# Side-chain substitutions in a nanobody against Trp repressor

The target was the Trp repressor from Gammaproteobacteria: MKRRSLEPLQPRAQAEEGLCRALLAMRDVGEMRAFLRDLCTPAEVEALVDRWSVVPHLLAGTPYREIHDLTAVSITTVGRVARYLNQGNGGYLAAAARAQQSRKPRRAADASIEPGLSCRAADAKAKPDKPRRAAQVRA

The starting nanobody, numbered sequentially along its chain, was: EVQLVESGGGLVQPGGSLTLSCAASGFTFSDYWMAWYRQAPGKKRELVAFITSMGQKLYMDSVKGRFTISRDNAKNSVYLQMNSLRAEDTAVYYCAARPPSEEEASWGQGTLVTVSS

Co-folded model of the target and the binder:
């Protein structure tokens, strides 16, 4: 009688820590994007982006329906992110604190730094052809 | 009915201290996240400090080290201790409560803090 499946040698907690260390090793947005895109399917990346995009709006006090209109994230997902922000593991708060620090530098821009020119990814729902609560018109 | 009543605003000199209080009723306070926001004249409302139902805290950078948010679930109250006040802290301060579910936040009517030299 023969086992057909393999069991991982490392405990799951050790494997998770290894992934966290790899994420922390990324040096800039471009490397991080490449790593996330290798690690995740496109749908998985989209889900991560959706959840994160909600956090700053929740902290700003924006009503859920307005968050939906701005981000196209479903109300159910907005509510779930809000729950984890309140009763989760503290990761959203830690990330938000760091993002707040980046957003409030002296603004005395270093002349040689070009925001987004070499990594313009991030913006915005970007290029958005944004949805407007529009129904799925494919129907 | 959610009700939030702020108190403790007033006029204070730069470098001074003030404690804001927000008394809450009409909901299970210990399940809600609570926050203080402020709005200076001509500016957008901004988060000042945030405390989860689990007691985790977040502060905007300009108040970190000077302001402390706390909650007392036995008294259904959230507090903002403001020390080392500066002129730019002048604003109307709002208490906010957001439920653990998908419902919208509730807001107090605001209390004015004026820091004047």

Every structure and binding outcome here came from computational prediction, and none was measured.

## Round 1: R98W

We begin in CDR3 with R98W, which made predicted binding stronger and was kept. The arginine had hydrogen-bonded to the backbone of target Thr62 and rested against Tyr64. Tryptophan lay against target Gly61 and Tyr64, suggesting that a broad ring suited this surface. The pose also shifted, with binder Glu103 pairing backbones with target Tyr64 as its neighbors lost contacts.

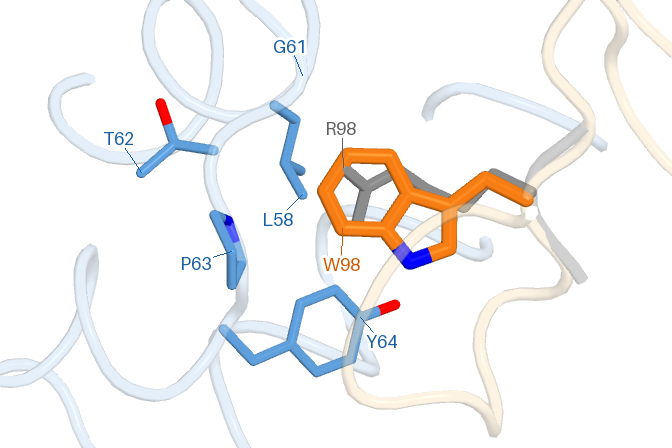
R98W beside target Leu58, Gly61 and Tyr64, with the old side chain gray, the new one orange and target residues blue. Throughout, dashed lines are the polar contacts of just the one model drawn; a bond that most other predictions lack is treated as absent in the text.

## Round 2: W33N, S53A, W98E

Together, W33N, S53A and W98E were computed to be highly unfavorable. Binder Trp33 and Ser53 had engaged target Asn86, while binder Trp98 covered target Gly61 and Tyr64. The variant could not be placed reliably, so we can only suspect that losing two large rings and a hydroxyl removed too much support.

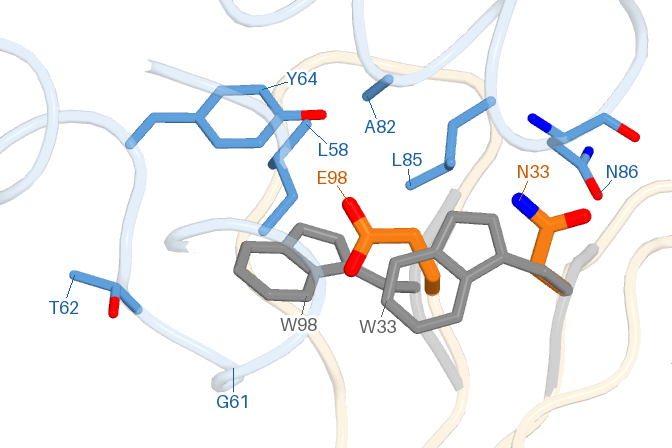
W98E and W33N overlaid on the earlier pose, near target Tyr64 and Asn86.

## Round 3: S53R

With S53R in CDR2, predicted binding was much weaker. Serine's hydroxyl had hydrogen-bonded to target Asn86. Arginine kept a backbone bond there, but its side chain bonded to target Gln87 and the pose moved. Perhaps it was too long for a spot suited to a short polar group.

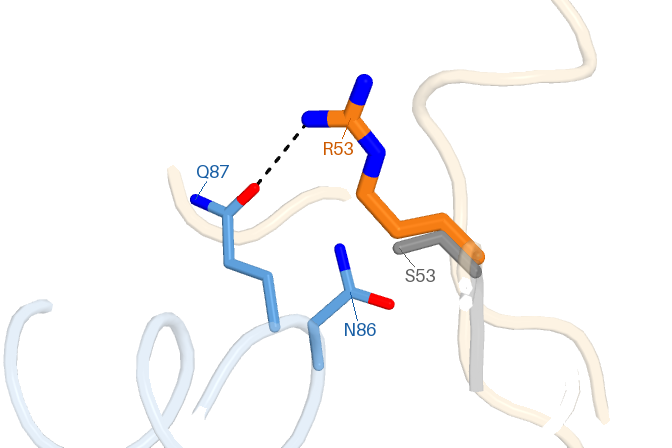
S53R with target Asn86 and Gln87.

## Round 4: S101F, E103S, E104M

The CDR3 substitutions S101F, E103S and E104M weakened predicted binding. Binder position 101 still had no stable partner, 103 still held target Tyr64, and 104 still touched target Pro63. Two negative charges disappeared and the pose shifted, but the contacts did not explain the loss.

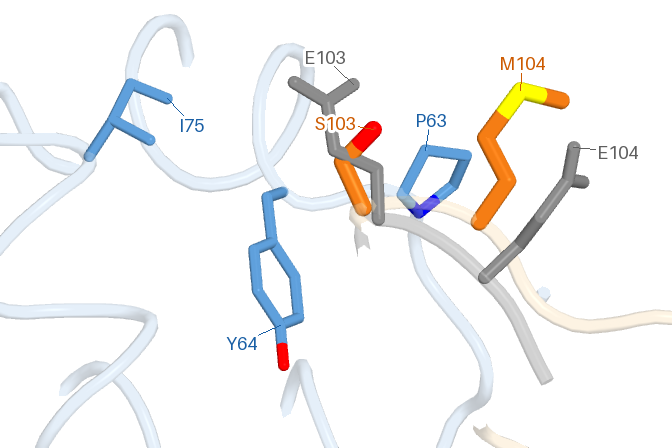
E103S and E104M near target Pro63, Tyr64 and Ile75.

## Round 5: T52N

T52N in CDR2 was computed to be favorable, and joined R98W in the best design so far. Threonine had leaned on target Asn86 and Leu93. Asparagine hydrogen-bonded to the backbone of target Leu85 and Asn86, probably because its amide reached farther than threonine's hydroxyl. As the pose adjusted, binder Ser53 also gained a bond to that Asn86 backbone.

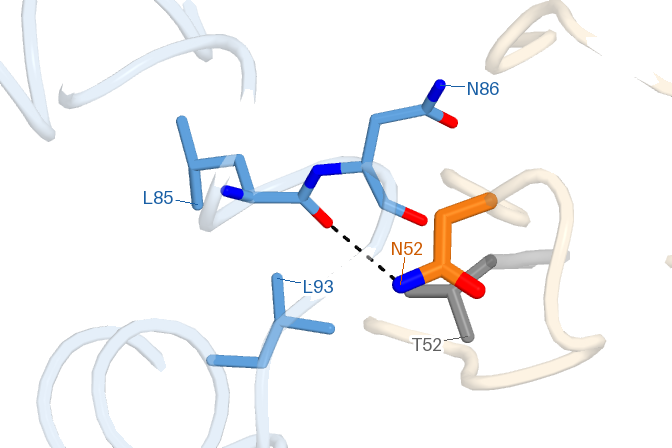
T52N with target Leu85, Asn86 and Leu93.

## Round 6: A105P

Predicted binding was essentially unchanged by A105P, which was set aside. Proline reached target Gly61 from a CDR3 position where alanine had made no lasting contact. That extra touch apparently added little by itself.

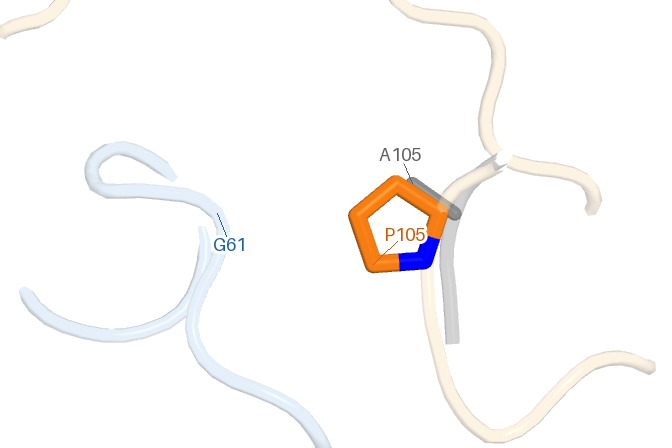
A105P beside target Gly61.

## Round 7: P100L

P100L, also in CDR3, was computed to be neutral and was not retained. Like proline, leucine lay against target Ala82 and Arg83, but it lacked the backbone hydrogen bond to Tyr64 and the contact with Asn86. Its larger nonpolar side chain may have compensated.

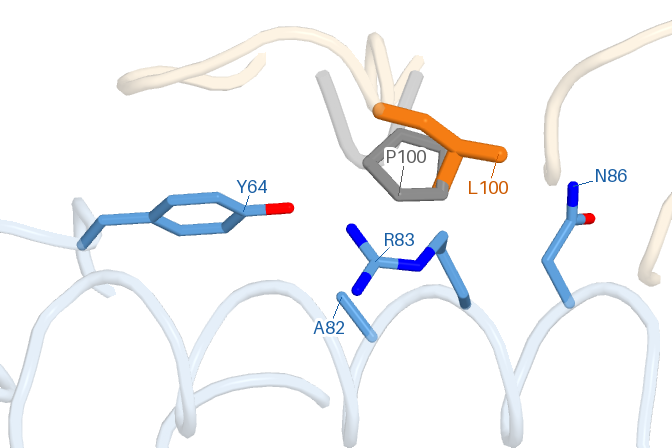
P100L, with the old binder overlaid on the new pose, near target Tyr64, Ala82, Arg83 and Asn86.

## Round 8: K57T

K57T left predicted binding about level with the best design so far, which stayed in place. Neither residue at this CDR2 position engaged the target consistently. Gains elsewhere, including a salt bridge from binder Asp61 to target Lys104, brought no evident advantage.

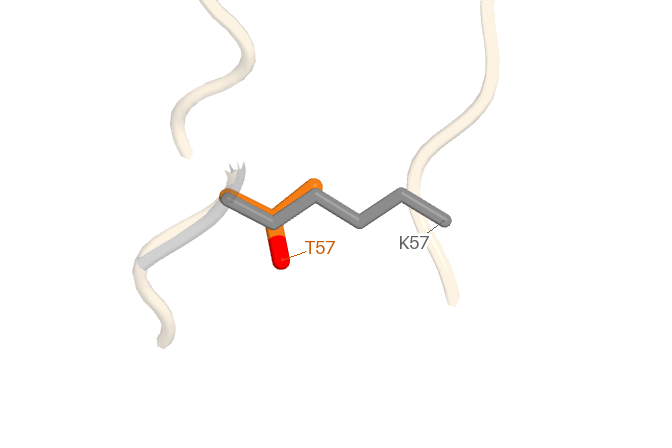
K57T, with no target residue near enough to draw.

## Round 9: Q56Y

Predicted binding became weaker with Q56Y in CDR2. Glutamine had only grazed the target, whereas tyrosine lay against target Asn89, Gly90 and Leu93 and bonded to the Asn89 backbone. Meanwhile, binder Trp98 lost some packing and binder Pro100 lost its bond to target Tyr64. The local gain may have come at CDR3's expense.

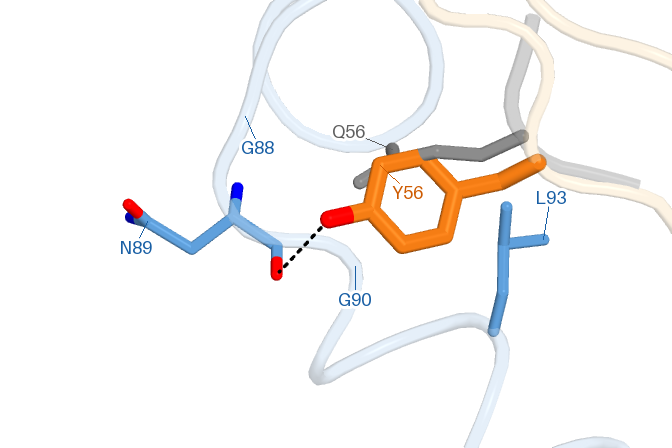
Q56Y with target Gly88, Asn89, Gly90 and Leu93.

## Round 10: M54D, E103I, E104D

Combining M54D, E103I and E104D made predicted binding far weaker. The nanobody adopted a different pose, without the old contacts from its position 54 to target Gln87, 103 to Tyr64, and 104 to Pro63. Losing the backbone pairing with Tyr64 plausibly mattered, though no single substitution could be blamed.

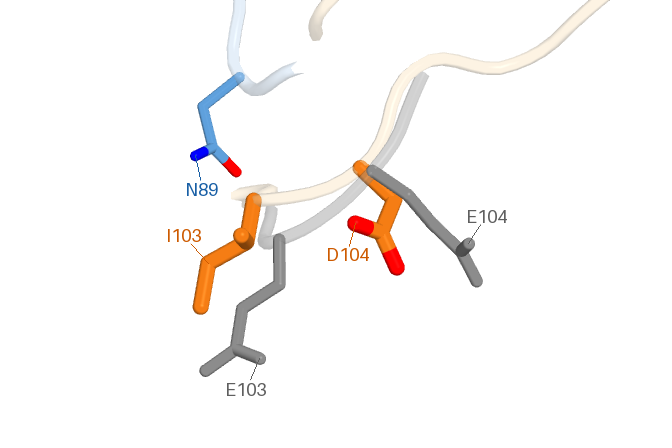
E103I and E104D near target Asn89, with the old binder overlaid on the new pose.

## Round 11: W33F, Y59F, P100A

W33F, Y59F and P100A were computed to be unfavorable as a set. In CDR1, tryptophan had spanned target Leu58, Leu85 and Asn86, while phenylalanine reached only Asn86. Binder positions 59 and 100 kept their backbone bonds, but alanine gave up proline's packing against target Ala82, Arg83 and Asn86. The smaller side chains probably left this helix less well covered.

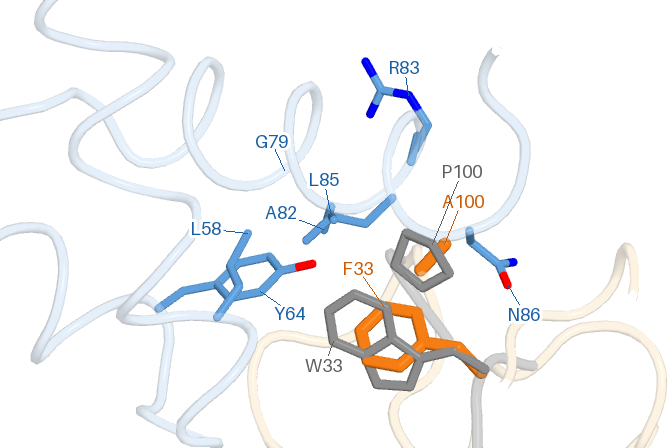
P100A and W33F near target Leu58, Ala82, Arg83, Leu85 and Asn86.

## Round 12: S53L, W98H, E103L

Much weaker predicted binding followed S53L, W98H and E103L. Binder Leu53 had no hydroxyl to offer target Asn86, and binder His98 merely skimmed part of the patch that tryptophan had covered. In the shifted pose, binder positions 100 and 103 both lost their bonds to target Tyr64. Any of these losses could have contributed.

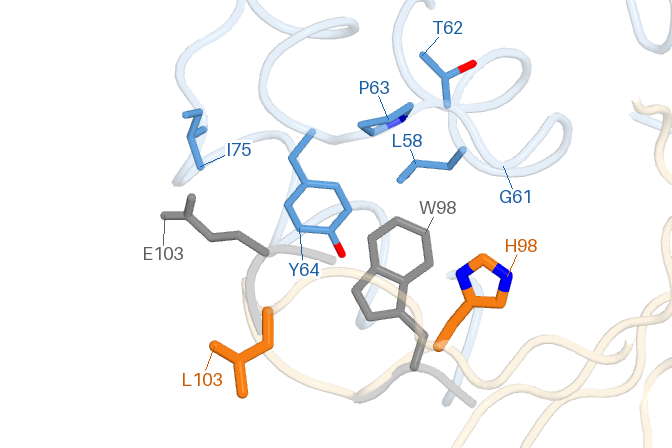
W98H and E103L near target Leu58, Gly61, Pro63 and Tyr64.

## Round 13: P99I

P99I made little difference to predicted binding and was not carried forward. This CDR3 proline had only brushed target Tyr64, and isoleucine found no steady partner. Other contacts came and went, but the position itself seemed peripheral.

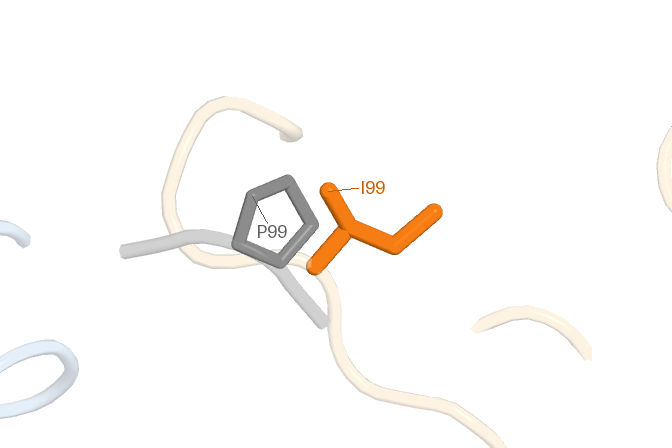
P99I, with no target residue within drawing distance.

## Round 14: F50T

F50T in CDR2 was computed to be unfavorable. Phenylalanine had bridged target Leu59 and Leu93, whereas threonine scarcely reached Leu59, and binder Trp98 lost packing too. A small polar residue was probably a poor cover for two leucines.

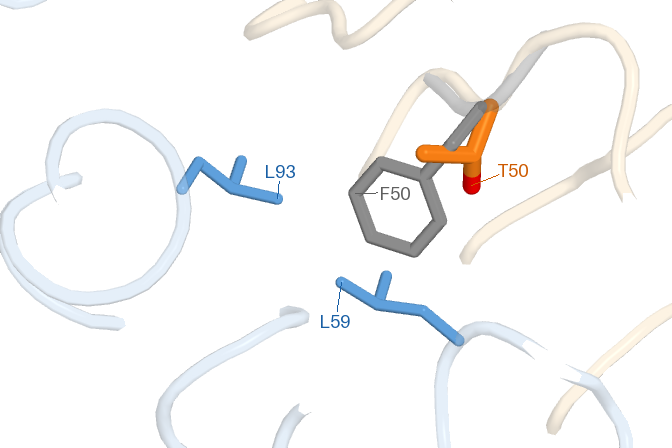
F50T near target Leu59 and Leu93, with the old binder overlaid on the new pose.

## Round 15: N52S, M54E, P99D

With N52S, M54E and P99D, predicted binding was weaker. Binder Ser52 lost asparagine's bonds to the target backbone, and binder Asp99 had no stable contact. In a different pose, binder position 54 traded packing against target Gln87 for a salt bridge with target Arg98. That charge pair apparently did not repay the losses.

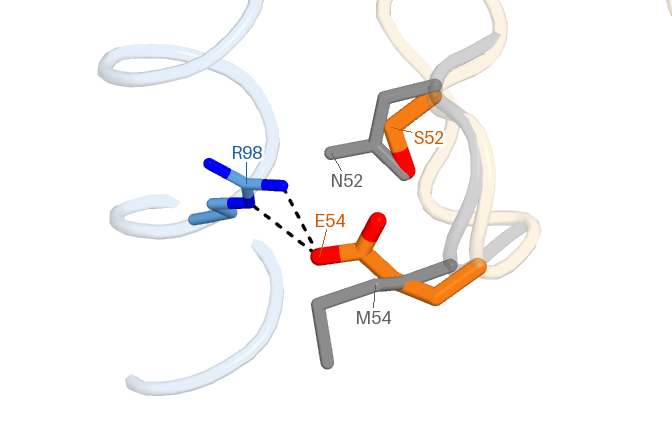
N52S and M54E with target Arg98, the old binder overlaid on the new pose.

## Round 16: P99N, P100E, A105P

P99N, P100E and A105P together strengthened predicted binding and were kept. Binder Glu100 preserved proline's contacts with target Tyr64, Ala82 and Arg83, and hydrogen-bonded to Asn86, which proline's side chain could not do. Binder Asn99 grazed target Asn86, binder Pro105 met target Gly61, and binder Tyr37 gained a bond to that glycine's backbone. A105P alone had been neutral, so the gain presumably involved one or both of its companions.

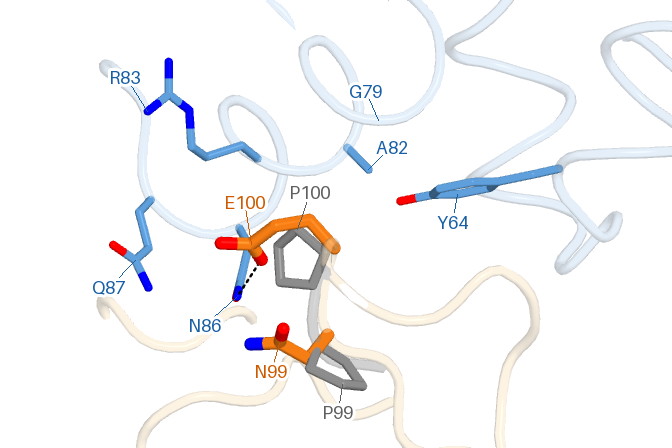
P100E and P99N near target Tyr64, Ala82, Arg83 and Asn86.

## What the predictions favored

The best design overall carried T52N, R98W, P99N, P100E and A105P. Its interface was modelled with confidence, and its predicted binding was far stronger than at the start.

Its sequence was: EVQLVESGGGLVQPGGSLTLSCAASGFTFSDYWMAWYRQAPGKKRELVAFINSMGQKLYMDSVKGRFTISRDNAKNSVYLQMNSLRAEDTAVYYCAAWNESEEEPSWGQGTLVTVSS

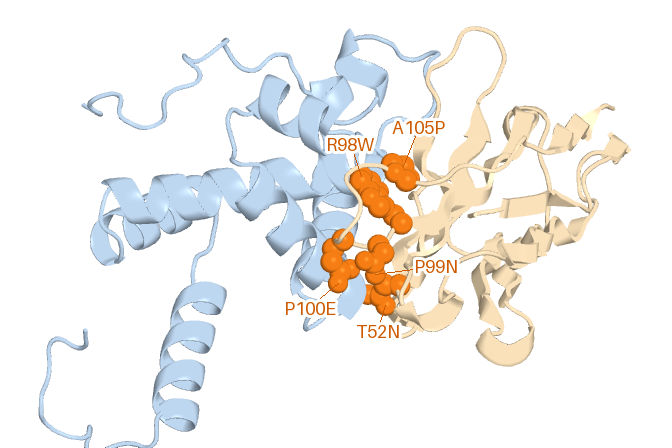
The whole final complex, with the target pale blue, the binder pale orange and side chains differing from the start as orange spheres.

So what did this target want? First, the predictions favored large aromatic side chains: binder Trp33 against target Leu85 and Asn86, binder Phe50 across target Leu59 and Leu93, and binder Trp98 over the target surface from Leu58 to Tyr64.

Second, they favored well-placed hydrogen bonds around target Asn86, from the binder's compact Asn52 and Ser53 and possibly Glu100, which was never tested alone. Binder positions 100 and 103 held target Tyr64 through their backbones, so loop shape may have mattered there as well as side-chain chemistry. Binder positions 57 and 99 appeared more tolerant.

Finally, the predictions argued against shrinking the aromatics, putting a bulky residue at binder position 53, or replacing binder Glu103 and Glu104, although much of that evidence came from combined substitutions. A new contact was no guarantee of stronger predicted binding, especially when the grip around target Tyr64 or Asn86 loosened in exchange.